Biochemist: The target is a periplasmic protein from Neisseria: MKKHLFAAAISLAVSTAGAATYTINSKHTHARLSVDHFATGEQSAGFYHLSGNMQFNPQSKTGFADIVIPVDTVRSGSEEVNDYLKSAELFHAARYPQIRFRSTRFHFEGSRLDVVSGSLTMRGKTAPVTLKATQFKCYQHVALKKEVCKGDFKTEIDRTRWGIDSLATTGMSKKVKVDIRIEAAKQ

The starting nanobody is: QVQLQESGGGLVQPGGSLRLSCAASGLTSSINFTGWFRQAPGKEREFVAMISSSGSSTDYADSVKGRFTISRDNGKNTVYLQMDSLKPEDTAVYYCAALYAAKDGDGYVPLKISWGQGTQVTVSS

Folding the sequences together gives this model.
Amino acid sequence: MKKHLFAAAISLAVSTAGAATYTINSKHTHARLSVDHFATGEQSAGFYHLSGNMQFNPQSKTGFADIVIPVDTVRSGSEEVNDYLKSAELFHAARYPQIRFRSTRFHFEGSRLDVVSGSLTMRGKTAPVTLKATQFKCYQHVALKKEVCKGDFKTEIDRTRWGIDSLATTGMSKKVKVDIRIEAAKQ
Amino acid sequence: QVQLQESGGGLVQPGGSLRLSCAASGLTSSINFTGWFRQAPGKEREFVAMISSSGSSTDYADSVKGRFTISRDNGKNTVYLQMDSLKPEDTAVYYCAALYAAKDGDGYVPLKISWGQGTQVTVSS
Repeated sequence: MKKHLFAAAISLAVSTAGAATYTINSKHTHARLSVDHFATGEQSAGFYHLSGNMQFNPQSKTGFADIVIPVDTVRSGSEEVNDYLKSAELFHAARYPQIRFRSTRFHFEGSRLDVVSGSLTMRGKTAPVTLKATQFKCYQHVALKKEVCKGDFKTEIDRTRWGIDSLATTGMSKKVKVDIRIEAAKQ
Repeated sequence: QVQLQESGGGLVQPGGSLRLSCAASGLTSSINFTGWFRQAPGKEREFVAMISSSGSSTDYADSVKGRFTISRDNGKNTVYLQMDSLKPEDTAVYYCAALYAAKDGDGYVPLKISWGQGTQVTVSS
């Protein structure tokens, strides 16, 4: 008679869904700054090749972002303005070569990402910022065969909070409009 | 080292007119715009009007558009601000400004500003 020596030990494996990690696609991730200017309307400059990581868990409605912005990628319509933006008058790239955003909280309205709160370090100073999500979606990318998240964000900052106060006391705008496009692929 | 001297300020009734003048002297070779800013008590200085050195390009704050006209006298190195239909809200110290602004795409970015001493304009009934 066959001996039945095994007790059926039922191991309940509890699967915990962790936040998925996404790598920023630097080729498609940028920030554009705009300042309304008395002589010629809107002036803009962009930062390109942003890098970093984000984590996103749609089930728990949580996330994290750590984004690095190299100041030397700044582009306007002229090299003279690029040099001015990198100078000690503005971003001071020689001293502070990186701008960094670290999120503190992702805020959802229902299932939709609404706001990302965090801190911005720029020109050696850290201050809170709030990014309004105008679009955020994740989908399976056909060509990459990976999940990709795309987001558009807007904010307005007071540049003098970071000591970027060139011409601010002369009645020229302290307010900078920021438009951000993020693309990140699941690792 | 650009020096700017304003003149033409004064007291005027609502609906009245004034003409401000700004005479520039000294080293002007890097200046490509000249304009007017104003500062009311307790407020930040604000843009009023601007004219290019060639005279071919002008810009105005929305609050003064249609009432104020900026012009220049090419022979006298002088910029004028004709202020018509004056309102109590136009009461301020008016400053002439000489700007170096770098071209940037379709626009200009001011990099340096030299200021005049200011002239008082008071609009009261």

Structural biologist: Every structure and effect on binding here comes from computation, not experiment.

Biochemist: Numbering sequentially along each chain, could M to L at position 50 and P to T at position 110 boost the nanobody's binding?

Structural biologist: No, predicted binding falls sharply. The binder's M50, in CDR2, rests against target F38 and A39, while P110, in CDR3, nestles among target H37, F38, L167 and M172. The variant has no reliable placement. Either mutation could disturb this largely hydrophobic patch.

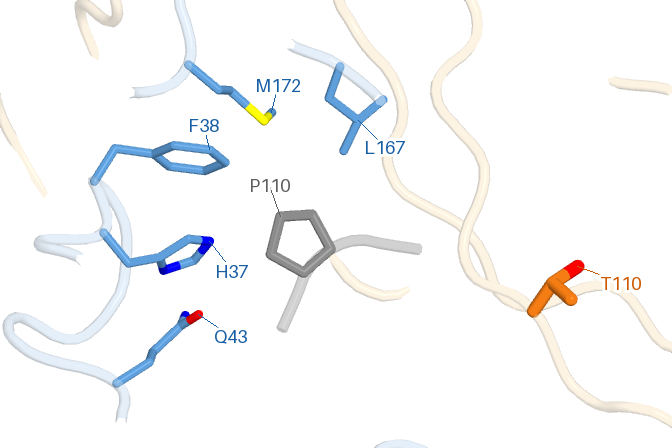
P to T at position 110, overlaid on the earlier pose near target H37, F38 and M172, with the old side chain gray, the new orange and target residues blue. In every panel, a dashed line is a polar contact in that particular model; some don't hold up in repeat predictions, and the text doesn't count them.

Biochemist: Do A to L at position 102 and G to A at position 105 make it a weaker binder?

Structural biologist: Yes, it is predicted to be weaker. Binder A102 touches target E80, and G105 only grazes target G77. Both mutations add bulk, which may crowd the loop, but the new contacts are uncertain.

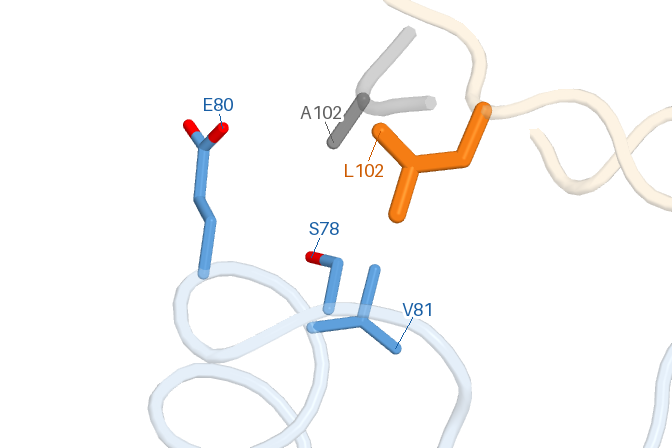
A to L at position 102, overlaid on the earlier pose near target S78, E80 and V81.

Biochemist: How do you rate D to E at position 104?

Structural biologist: Very harmful, by prediction. Binder D104 hydrogen-bonds to the backbone of target G77 and S78 and lies against V81. Glutamate keeps the charge, yet no convincing complex emerges, suggesting that its extra carbon overshoots those backbone partners.

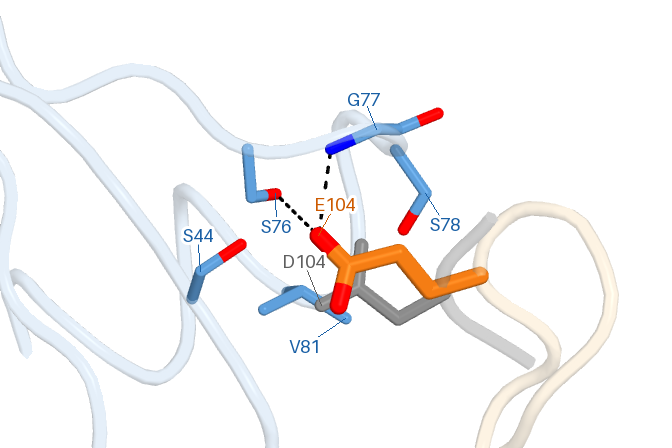
D to E at position 104, beside target G77, S78 and V81.

Biochemist: If I to L at position 113 were the only difference from the running best, would binding stay the same?

Structural biologist: No, it is expected to decrease. Binder I113, in CDR3, leans on target L167. Leucine is similarly hydrophobic but branches differently, so shape may matter, though its position cannot be modelled reliably.

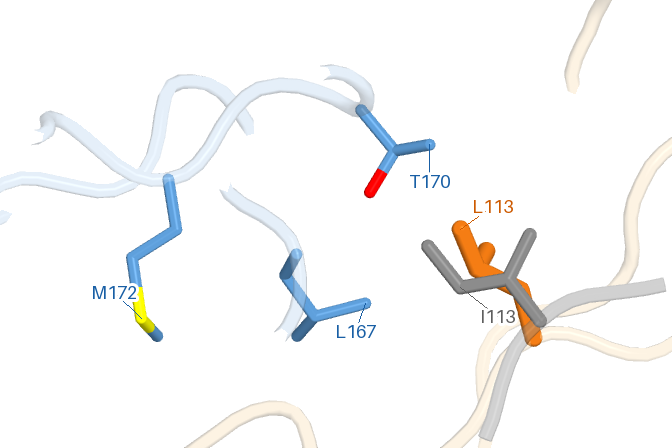
I to L at position 113, near target L167, T170 and M172.

Biochemist: Could D to Y at position 104 boost binding?

Structural biologist: No, computed binding drops steeply, with no trustworthy pose. A bulky ring probably cannot reproduce aspartate's close hydrogen bonds to the target's G77 and S78 backbone.

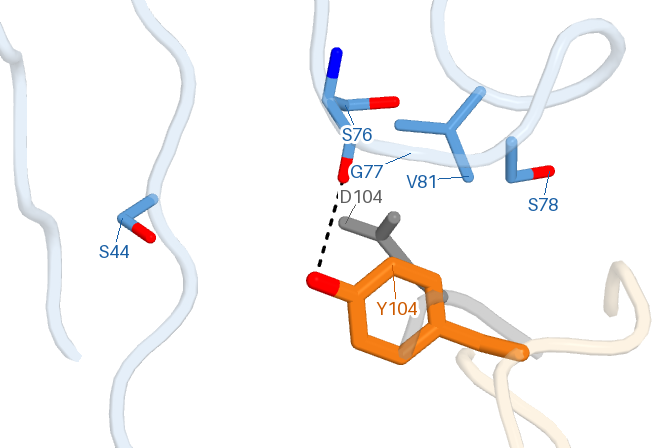
D to Y at position 104, with target G77, S78 and V81.

Biochemist: Do D to N at position 104 and L to K at position 111 weaken the binder?

Structural biologist: No, it is predicted to be stronger, and this becomes the running best. Binder N104 keeps the hydrogen bond to target G77 and the contact with V81, exchanging the S78 bond for one to Q43. Binder L111 lies against E80 and Y84 on a target helix; lysine keeps the Y84 contact and forms a salt bridge with E80. Elsewhere, binder Y100 lets go of E80, while F33 meets target A39 and T40. Charge pairing plausibly helps, but this trial cannot divide the credit.

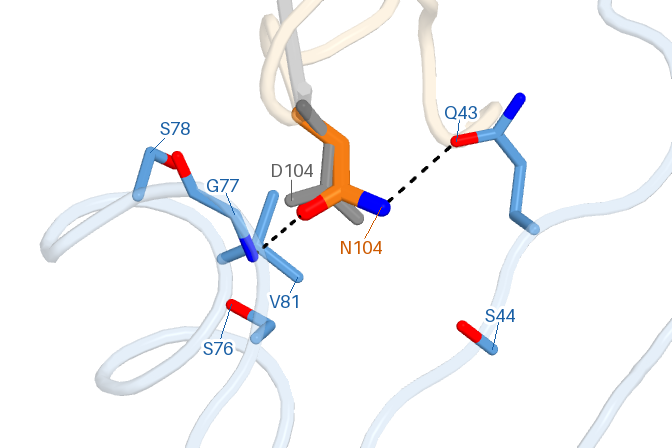
D to N at position 104, among target Q43, G77 and V81.

Biochemist: How would you rate V to W at position 109?

Structural biologist: Neutral in the prediction, so valine stays. Binder V109 touches target Q43, V81 and Y84. Tryptophan also reaches V35, S44, A45 and L85, but binder F33 and D59 lose hold of target A39. Gains and losses may cancel.

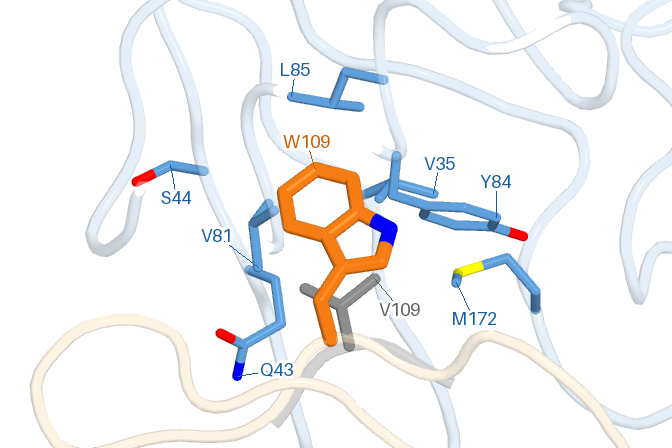
V to W at position 109, among target V35, Q43, V81 and Y84.

Biochemist: With just A to F at position 102 and P to S at position 110, would binding hold steady?

Structural biologist: No, modelled binding decreases greatly. In the running best, A102 meets target E80, and P110 meets target H37, T40 and M172. Phenylalanine might crowd the helix, or serine might sacrifice nonpolar contact; there is no dependable structure to decide.

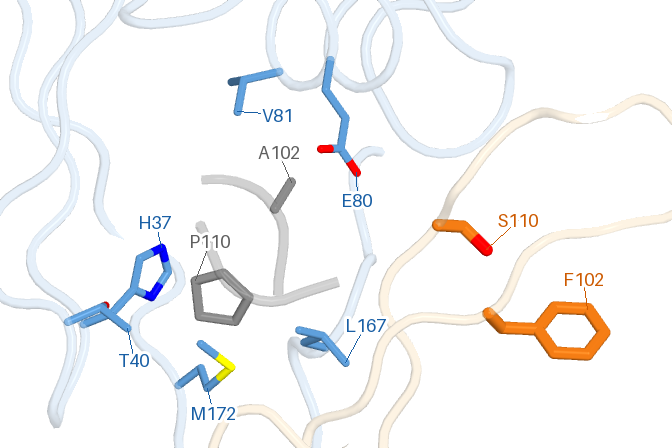
A to F at position 102 and P to S at position 110, overlaid on the earlier pose near target H37, E80 and M172.

Biochemist: Could A to N at position 102 with P to F at position 110 raise affinity?

Structural biologist: No, predicted affinity is far lower, and the binding arrangement is unresolved. Larger side chains may not fit where alanine meets target E80 or where proline meets H37 and M172.

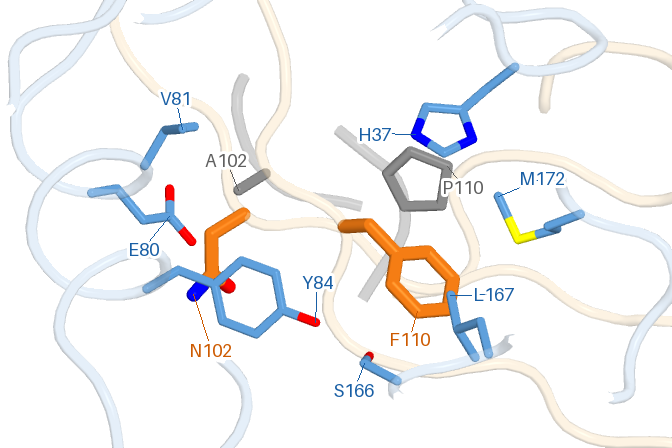
A to N at position 102 and P to F at position 110, overlaid on the earlier pose near target H37, E80 and L167.

Biochemist: Does N to S at position 104 weaken binding?

Structural biologist: Yes, severely, according to the prediction. No clear pose emerges, but serine may be too short to span target Q43 and G77 as asparagine does. Alongside glutamate and tyrosine, it suggests a narrow size preference.

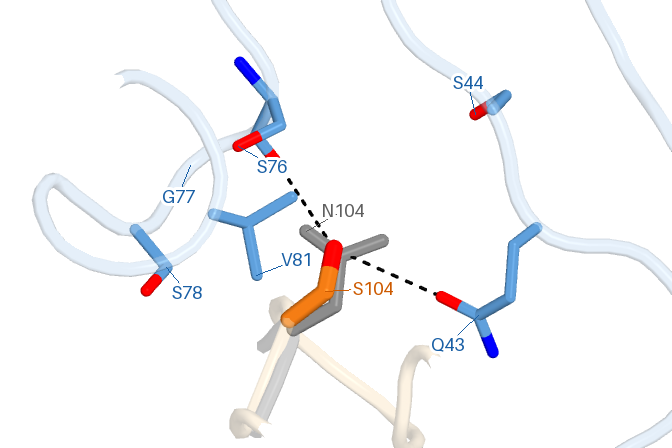
N to S at position 104, near target Q43, G77 and V81.

Biochemist: Rate P to I at position 110 together with K to V at position 111.

Structural biologist: Neutral as computed, so the running best stands. Binder I110 trades proline's packing for a hydrogen bond from its backbone to target H37. V111 still touches target Y84 but cannot form the E80 salt bridge. One mutation could be masking the other.

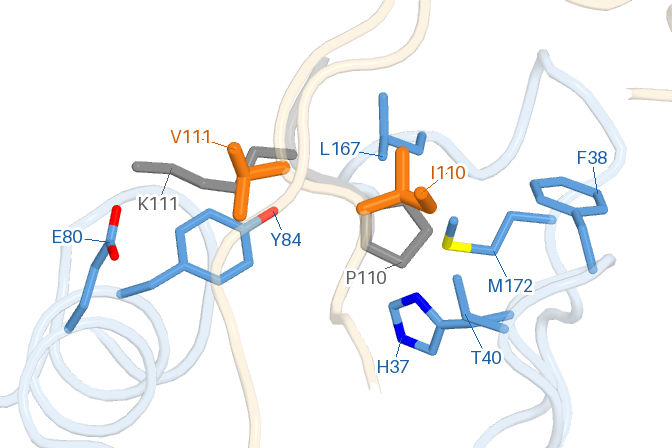
P to I at position 110 and K to V at position 111, with target H37, E80 and Y84.

Biochemist: If G to S at position 105 and K to S at position 112 were the only differences, would binding be unchanged?

Structural biologist: No, a large decrease is predicted. Binder G105 bonds backbone to backbone with target G77, whereas K112 only brushes target L167. Glycine may permit a bend that serine resists, but with paired mutations and no reliable pose, that remains a guess.

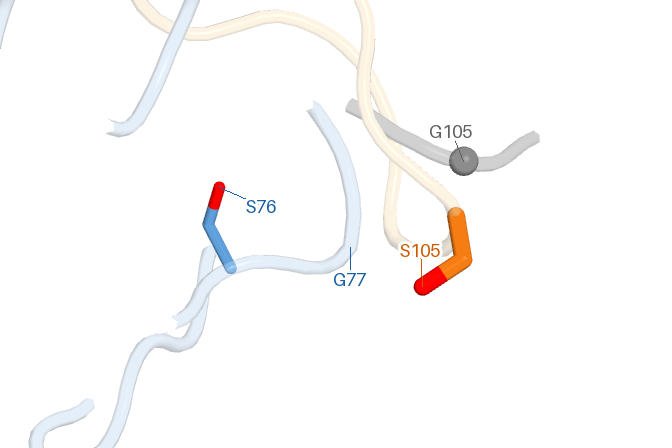
G to S at position 105, beside target S76 and G77.

Biochemist: Could P to I at position 110 alone boost binding?

Structural biologist: Yes, predicted binding improves, and the mutation is carried forward. Proline touches target H37, T40 and M172; isoleucine sits against L167 and M172, and its backbone hydrogen-bonds to H37, perhaps using the amide hydrogen that proline lacks. This design differs from the neutral isoleucine and valine variant only at position 111, so lysine is favored over valine there, plausibly for its salt bridge.

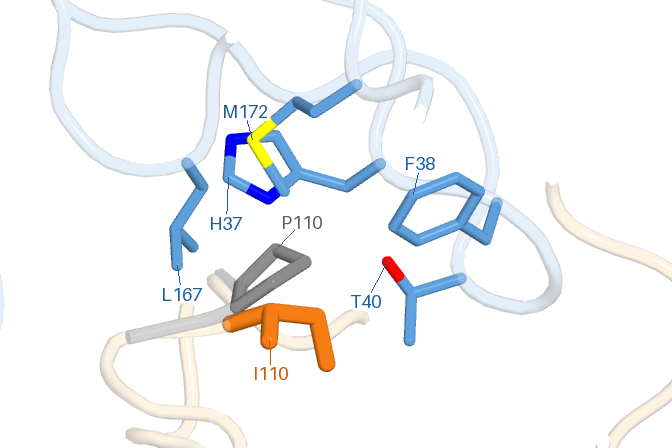
P to I at position 110, among target H37, L167 and M172.

Biochemist: Do K to A at position 103 and Y to S at position 108 make a weaker binder?

Structural biologist: Yes, much weaker in the modelling, with no credible placement. Binder K103 and Y108 hydrogen-bond through their backbones to target S78 and T40 respectively, and Y108 also rests on T40. Those bonds could survive substitution in principle, so lost packing or an altered loop shape may be responsible.

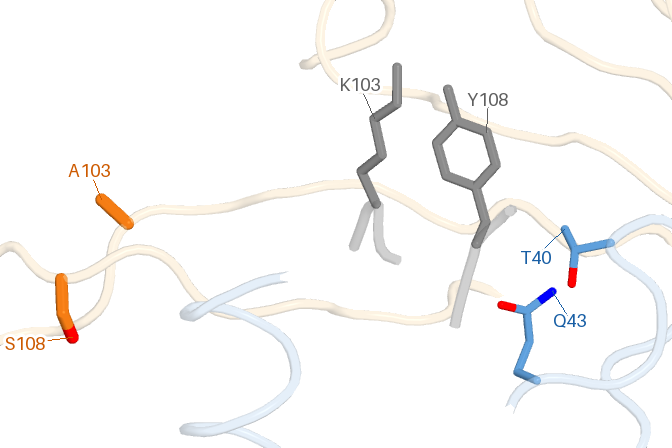
K to A at position 103 and Y to S at position 108, overlaid on the earlier pose near target T40 and Q43.

Biochemist: How do you rate D to G at position 59 with Y to W at position 108?

Structural biologist: Beneficial by prediction, and both are kept. Binder D59, in CDR2, touches target A39 and bonds to its backbone; glycine hardly reaches it, though framework F47 now does. W108 retains tyrosine's contacts with target T40, and its backbone gains a hydrogen bond to Q43. The larger ring may seat the loop better, but neither mutation is tested alone.

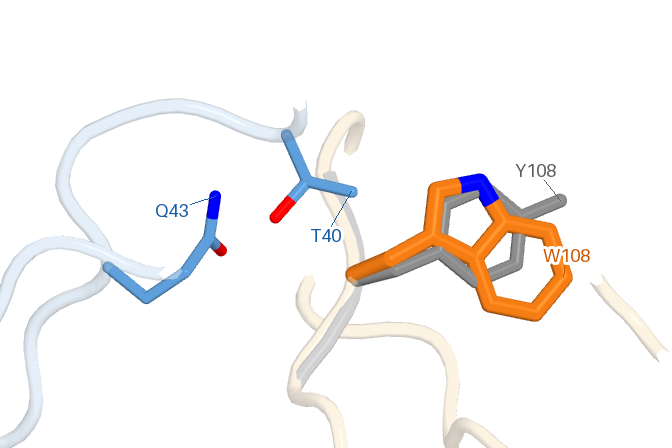
Y to W at position 108, beside target T40 and Q43.

Biochemist: Which design is best overall?

Structural biologist: The one carrying G59, N104, W108, I110 and K111, predicted to bind far better than the start: QVQLQESGGGLVQPGGSLRLSCAASGLTSSINFTGWFRQAPGKEREFVAMISSSGSSTGYADSVKGRFTISRDNGKNTVYLQMDSLKPEDTAVYYCAALYAAKNGDGWVIKKISWGQGTQVTVSS

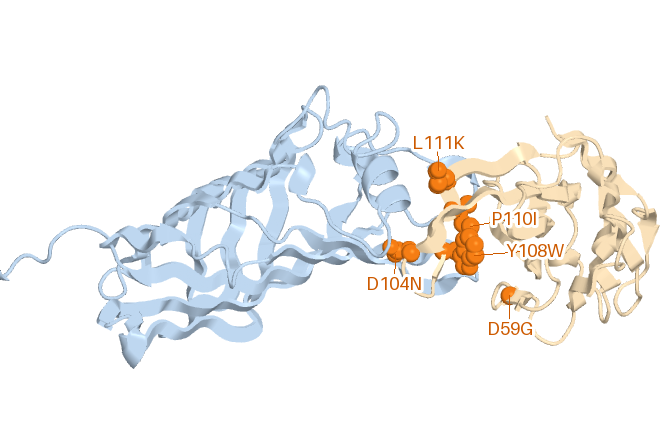
The whole final complex, with the target pale blue, the binder pale orange and side chains that differ from the start as orange spheres.

Biochemist: What does this target want from a binder?

Structural biologist: The predictions favor a closely fitted CDR3. That means a compact polar residue at 104, with asparagine reaching target Q43 and the S44 and G77 backbone; isoleucine at 110 against target L167 and M172; and lysine at 111 pairing with target E80. Isoleucine beats leucine at 113, and valine suffices at 109. Less certainly, since the evidence comes from paired mutations, they favor an aromatic at 108, alanine at 102 and glycine at 105.

The framework adds contacts that no trial probes: binder F37 and F47 against target F38, W115 against T170, and E44 paired with K174.

The predictions argue against lengthening or shortening the side chain at 104, giving up the positive charge at 111 and, tentatively, adding bulk at 102 or 105. Touching more of the target, as tryptophan does at 109, is not enough by itself to improve predicted binding.